Designing a minibinder against a bacterial DUF5615 domain-containing protein

The surface our binder covered, on a bacterial DUF5615 domain-containing protein, had two helical patches, with strands and loops alongside them. Both patches offered nonpolar side chains bordered by charged ones. All the structures and outcomes we will discuss were predicted by computation at the interface, and none was measured.

The target's sequence was: MSKRIRYHLDEHIKSVIARELRHRGIDVTTTVEVQLRTKSDESQLAFASREGRVLVTHDDDFLKLAVINPNHSGIAYCHQTKRSLGQIIETLVLMYEVYTPEDMIDRVEFL

The binder, 63 residues in three helices, started as: MSAKEKYEKLKRLAKISGFSDEELERIYGEGEDDEELIKNLKAAIKKHNKNQEWYEDELRRLQ

Predicted starting complex, target first:
Amino acid sequence: MSKRIRYHLDEHIKSVIARELRHRGIDVTTTVEVQLRTKSDESQLAFASREGRVLVTHDDDFLKLAVINPNHSGIAYCHQTKRSLGQIIETLVLMYEVYTPEDMIDRVEFL
Amino acid sequence: MSAKEKYEKLKRLAKISGFSDEELERIYGEGEDDEELIKNLKAAIKKHNKNQEWYEDELRRLQ
């Protein structure tokens, strides 16, 4: 059984993205739902990595953490103003369809 | 999903990452079967300079 990408969305990713991904059958957690909003970026990245989830974020502090902390399970980064919500959803679905979790280890995908 | 369909979706992902049509045509020409084409394109996207340049700049800033 091949593994599929699972996502963790930080608190700045709009909840409609989580709902649409889940509607398409993609396994998603959010920082709000797991009550990590008050935790450091390091703790949030660590949570995603323990779960084997690709972290979705607008916050470039996670990119800085990725530079100095190897062995994360992947980051999908989108600058706040670069893409519409629909474009973000489409790209995350596309990644889900063509990548495995192994493809994302220690990787940043710029949306 | 067929290998052809997967390759077309990977091409779309590569364009999102900033690949030109010329780069994608070159990568396509280097593969001999569908599996090799998929592997080559995944590797190319992973190495794409947009992600690396940002990381390299950030690393220089942090020293």

The binder's first helix laid Leu10, Leu13 and Ile16 across the target's Thr91, Leu94, Met95, Val98 and Tyr99. Beside them, binder Lys9 and Arg12 formed salt bridges with target Glu97 and Glu90, respectively. The binder's third helix ran from Lys42, next to the target's Asp103, to the other patch, around the target's Leu63 and Val67. Each variant was made from the best design so far, which we will call the working design, and compared with it.

1. Should M1I and K42R be adopted together, the prediction went, the target would be held far more weakly. Binder Met1 had only grazed the target, whereas Lys42 had hydrogen-bonded to the backbone of target Val98, rested against Tyr99 and formed a salt bridge with Asp103. The variant could not be placed reliably on the target, so we had no new contacts to read and could not divide the blame between the swaps. The starting sequence remained the working design.

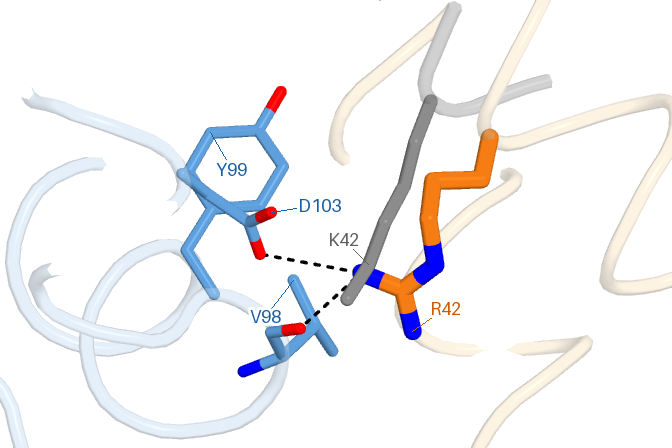
The K42R swap, with the old side chain in gray, the new one in orange, and target Val98, Tyr99 and Asp103 in blue. Each close-up shows one of several predicted models, with close polar atoms joined by dashes; the text follows the consensus of the predictions, so the two can differ.

2. The I16T variant's predicted engagement with the target faded. Binder Ile16 had leaned on target Thr91, and threonine gave that up, making a backbone hydrogen bond to target Arg83 instead. Threonine is smaller and more polar, and the new bond apparently did not repay the lost packing. We kept isoleucine.

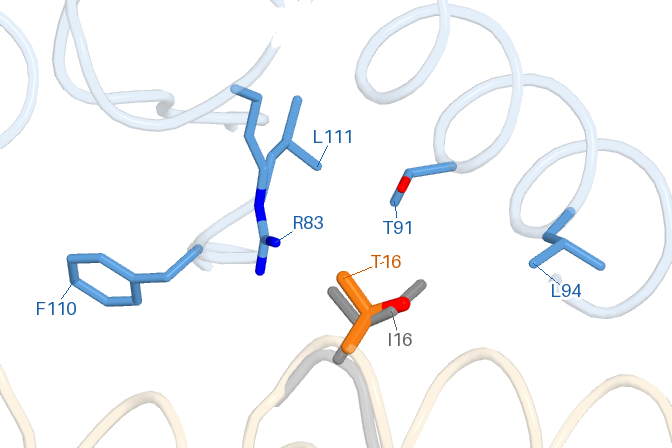
The I16T swap, shown with target Arg83, Thr91, Leu94, Phe110 and Leu111.

3. Following I45Q, the binder was predicted to bind more weakly. Its Ile45 had just brushed the target's Tyr99, Arg107 and Glu109, while glutamine made a hydrogen bond to Tyr99. An amide must shed water to form such a bond, and that cost may have exceeded the gain. The swap was dropped.

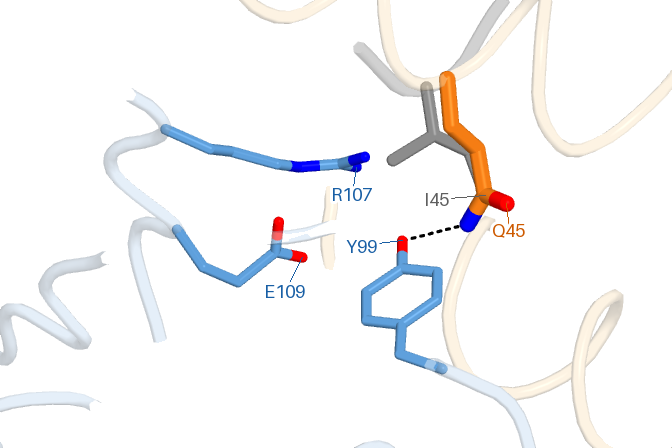
Target Tyr99, Arg107 and Glu109 around the binder's I45Q swap.

4. The computed consequence of K42F was weakened binding. Phenylalanine still lay against target Tyr99 and Asp103, but its ring could supply neither the salt bridge to Asp103 nor the hydrogen bond to the Val98 backbone. Elsewhere, binder Tyr55 picked up target Phe110, and binder Lys6 left target Val98. Packing seemed a poor substitute for a charged amino group here, and Lys42 stayed.

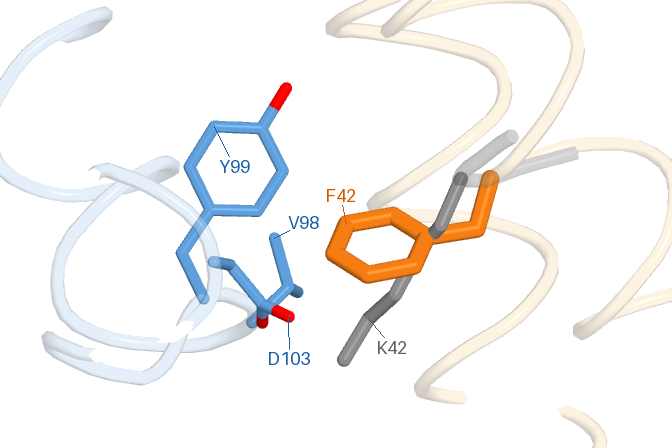
The K42F swap beside target Val98, Tyr99 and Asp103.

5. If L13M were made, the model suggested, binding would probably be compromised. Binder Leu13 had nestled among target Leu94, Met95 and Tyr99, and methionine kept those neighbours while also reaching Glu109. But the binder shifted: its Tyr55 gained contact with target Phe110 and a hydrogen bond to the Leu63 backbone, while its Lys42 came off target Tyr99. Perhaps the compact, branched leucine seated the helix better, and we retained it.

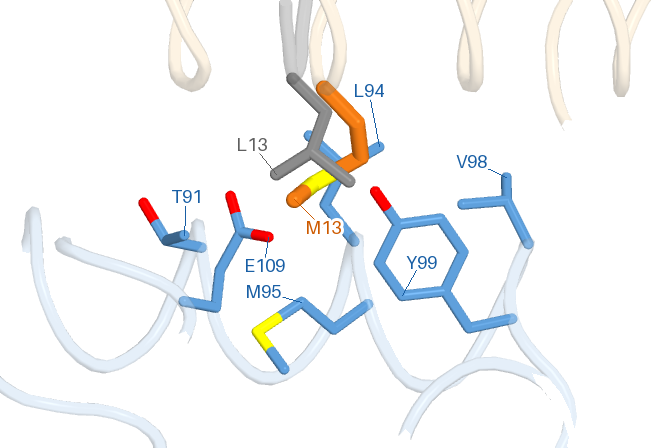
The L13M swap among target residues including Leu94, Met95, Tyr99 and Glu109.

6. With L59I and L62N adopted, the target was expected to be held more tightly. Binder Leu59 had rested on target Val67, and binder Leu62 had skimmed Val67 and Ile68. Neither replacement kept a lasting contact, but binder Lys42, far up the same helix, gained a backbone hydrogen bond to target Arg107. The helix may have settled differently once its end was released, though neither swap could be credited alone. Both entered the working design.

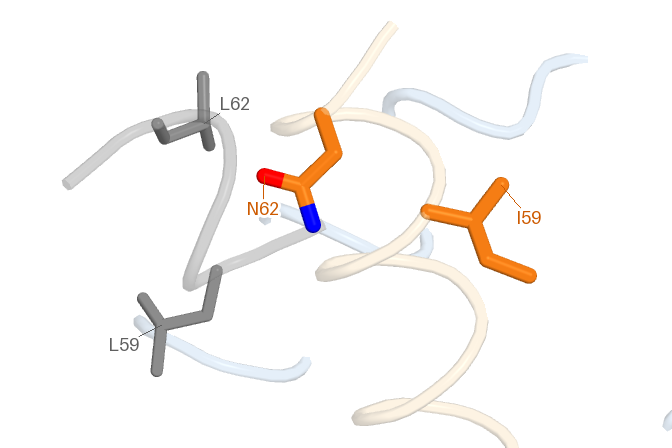
The L59I and L62N swaps, with the old binder overlaid on the new pose and no target residue near enough to draw.

7. The K9Y variant's grip on the target likely loosened, according to the prediction. Like the binder's lysine before it, tyrosine lay along target Leu94, Glu97 and Val98, but the salt bridge to Glu97 disappeared. Lysine seemed to do two jobs, covering nonpolar surface with its stem and pairing charges with its tip. It stayed in place.

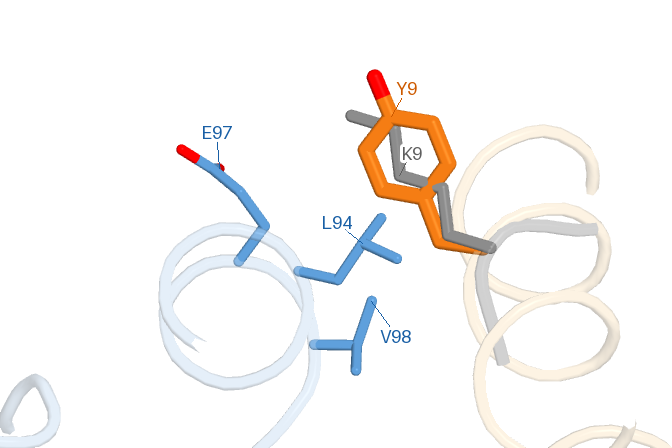
The K9Y swap with target Leu94, Glu97 and Val98.

8. After K42E and R61E, the modelled binder bound more weakly. Glutamate at binder position 42 lost all of lysine's steady contacts, with target Val98, Tyr99, Asp103 and Arg107, and binder Lys46 also came away from Arg107. Binder position 61 had no lasting contact before or after. Repulsion between the new Glu42 and the target's Asp103 was a plausible cause, although the paired swaps left that unproven. Neither was kept.

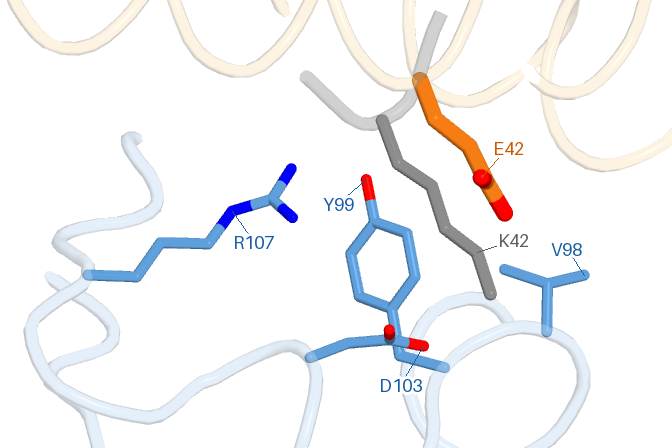
The K42E swap and target Val98, Tyr99, Asp103 and Arg107.

9. The predicted consequence of L10A with R12K was weaker binding. Binder Leu10 had pressed against target Tyr99, whereas alanine scarcely reached Val98. Lysine at binder position 12 still touched target Leu94 but lacked arginine's salt bridge to Glu90, so keeping the charge did not keep the pairing. Either shortened side chain could have been responsible, and we discarded both swaps.

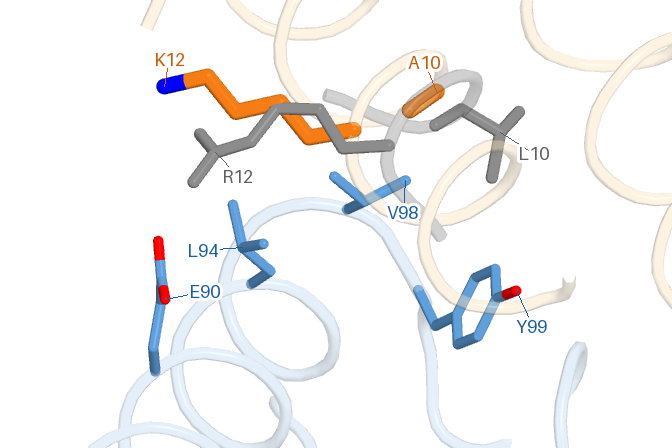
The L10A and R12K swaps, shown with target Glu90, Leu94, Val98 and Tyr99.

10. If I16F were made, binding was expected to suffer. Binder Ile16 now sat against target Thr91 and Leu111, and phenylalanine exchanged these for Glu90 and Leu94, adding a backbone hydrogen bond to Arg83. Among other changes, binder Leu13 lost target Leu94, and binder Lys42 lost its bond to target Arg107. The ring may have been too bulky to fit without disturbing its neighbours, and Ile16 remained.

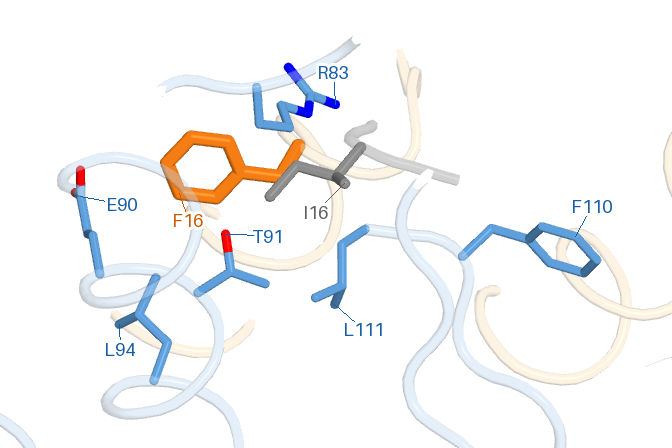
Target Arg83, Glu90, Thr91, Leu94, Phe110 and Leu111 around the I16F swap.

11. Should Q52R be adopted, the computation indicated, the target would be held more tightly. Both glutamine and arginine at this binder position lay against target Phe110, so the contacts did not explain the gain. Arginine's long stem and flat tip might cover an aromatic ring better, but that was conjecture. Arg52 joined the working design.

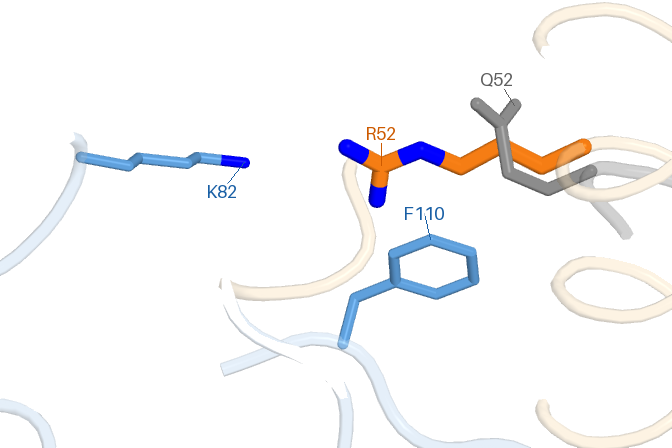
The Q52R swap beside target Lys82 and Phe110.

12. The D57F variant's modelled engagement with the target diminished. Binder Asp57 had touched target Lys64, and phenylalanine kept that contact and added Val67. Binder Lys50 also gained a hydrogen bond to the backbone of target Asp106. These gains did not account for the outcome, though removing a negative charge near a lysine may have mattered. We left Asp57 in place.

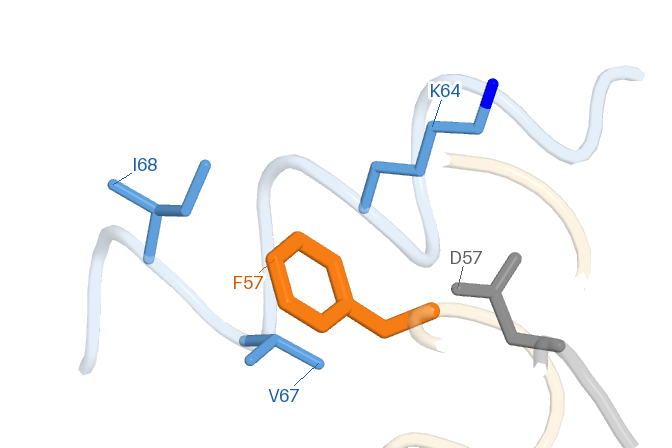
The D57F swap with target Lys64, Val67 and Ile68.

13. Following E53L, the binder was predicted to bind more strongly. Its Glu53 had touched only target Leu63, whereas leucine covered Leu63, Ala66 and Val67. Nearby, binder Asp57 came onto target Val67, and binder Arg60 traded a salt bridge with target Asp60 for contact with Lys64. A nonpolar side chain presumably suited this greasy patch better than a carboxylate did, and we carried Leu53 forward.

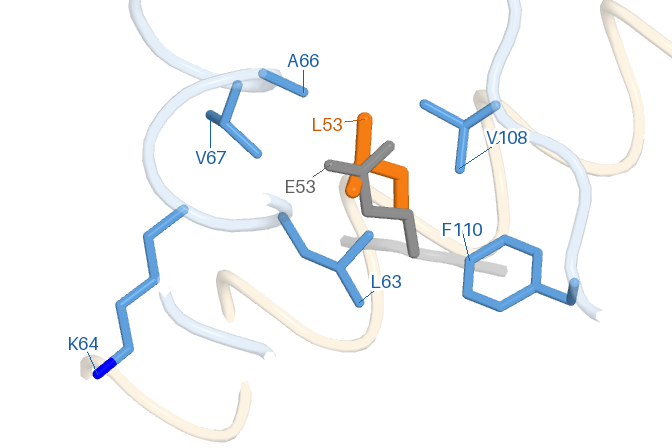
The E53L swap among target residues including Leu63, Ala66 and Val67.

14. The computed consequence of D57F, now with Leu53 in the binder, was weakened binding. Aspartate had rested on target Val67, and phenylalanine spread over Leu63, Lys64 and Val67. Meanwhile, binder Leu53 moved off target Ala66 and Val67 onto Val108 and Phe110. The two side chains may have competed for one patch, though that could not explain the earlier result without Leu53. The working design stood.

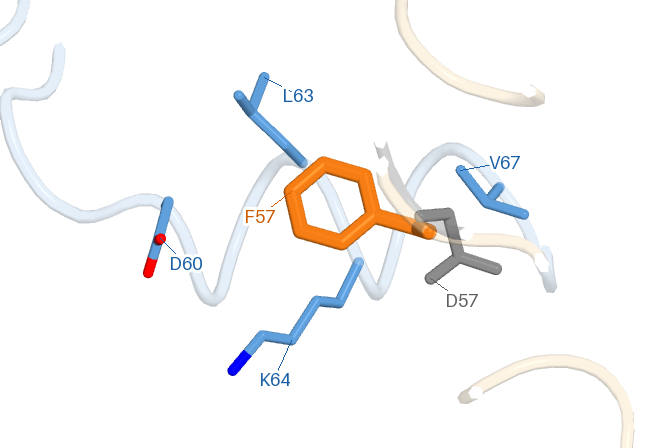
The D57F swap beside target Asp60, Leu63, Lys64 and Val67.

15. If E25A and D57F were made together, predicted binding would probably be impaired. Binder position 25, in the second helix, made no stable contact in either form. Phenylalanine at 57 exchanged target Val67 for Asp60, Leu63 and Lys64, while binder Leu53 lost target Ala66 and binder Arg60 lost target Lys64. D57F alone had already set this design back, and adding E25A did not rescue it. Both were dropped.

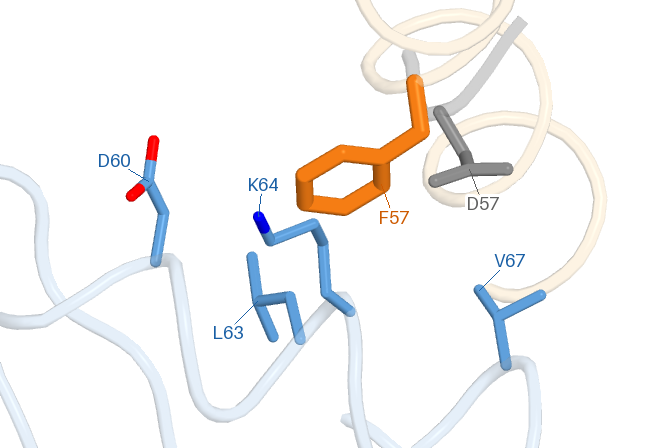
Target Asp60, Leu63, Lys64 and Val67 around this variant's D57F swap.

16. With L24I adopted, the target was expected to be held more weakly. Neither leucine nor isoleucine at this position in the binder's second helix steadily touched the target, so the contacts offered no explanation. Isoleucine branches closer to the backbone and might have unsettled the binder's own fold. We kept Leu24.

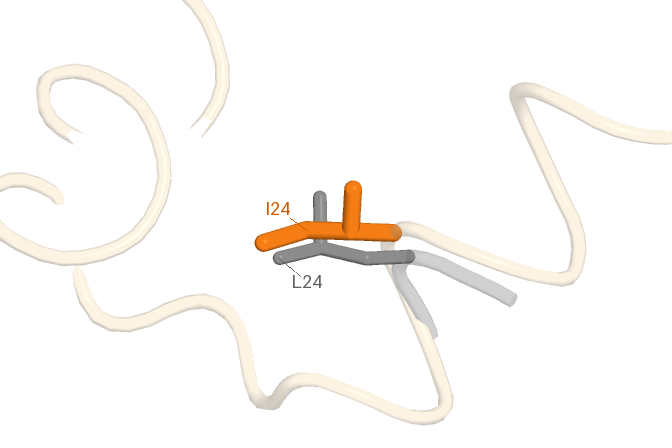
The L24I swap, with no target residue close enough to be shown.

17. The K42F variant's predicted engagement with the target, tested on the current working design, fell sharply. The ring again lay against target Tyr99 and Asp103, but forfeited the salt bridge and the hydrogen bonds to Val98 and Arg107. Binder Lys46 also lost its hold on target Ile105 and Asp106, and new contacts from binder Leu13, Ile16 and Ser17 did not compensate. The penalty may have been larger this time because a wider polar network now depended on Lys42, which we retained.

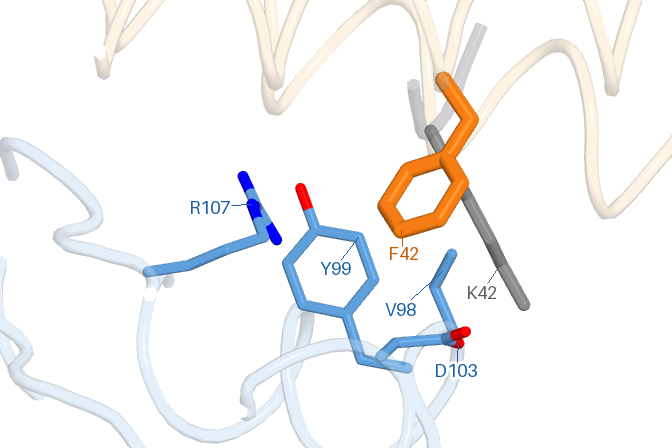
The K42F swap with target Val98, Tyr99, Asp103 and Arg107.

The best design overall carried Q52R, E53L, L59I and L62N. Its interface was modelled with confidence, and its predicted binding was far better than that of the start.

Its sequence was: MSAKEKYEKLKRLAKISGFSDEELERIYGEGEDDEELIKNLKAAIKKHNKNRLWYEDEIRRNQ

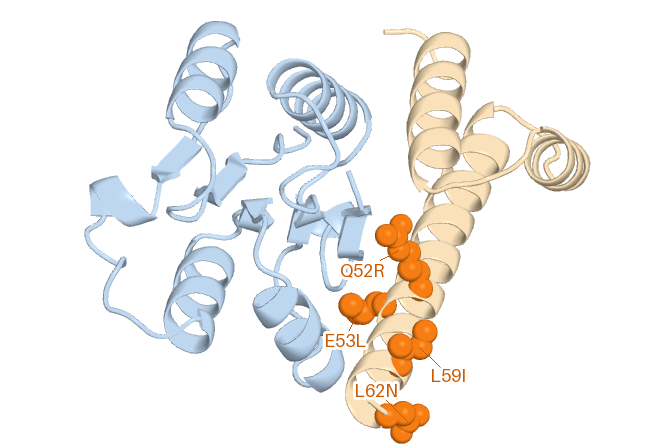
The whole final complex, with the target in pale blue, the binder in pale orange, and side chains that differ from the start as orange spheres.

So what did this target want from a binder? Along the binder's first helix, the predictions favored branched nonpolar side chains, Leu10, Leu13 and Ile16, over the target surface from Thr91 to Tyr99. They also favored long, positive flanking residues, binder Lys9 and Arg12, paired with target Glu97 and Glu90, although positions 10 and 12 were only tested together.

On the binder's third helix, they favored lysine at 42, joining target Asp103 and the Val98 backbone, and every variant that replaced it fared worse. Further along, they preferred arginine at 52 against target Phe110, and leucine at 53 on target Leu63, Ala66 and Val67. Binder Ile59 and Asn62 helped as a pair without steadily touching the target.

The predictions argued against aromatic rings at binder positions 9, 16, 42 and 57, against the polar swaps tried at 16 and 45, and even against conservative swaps at 13 and 24. Extra contacts were no guarantee of better predicted binding, particularly when they came at the expense of a neighbour's.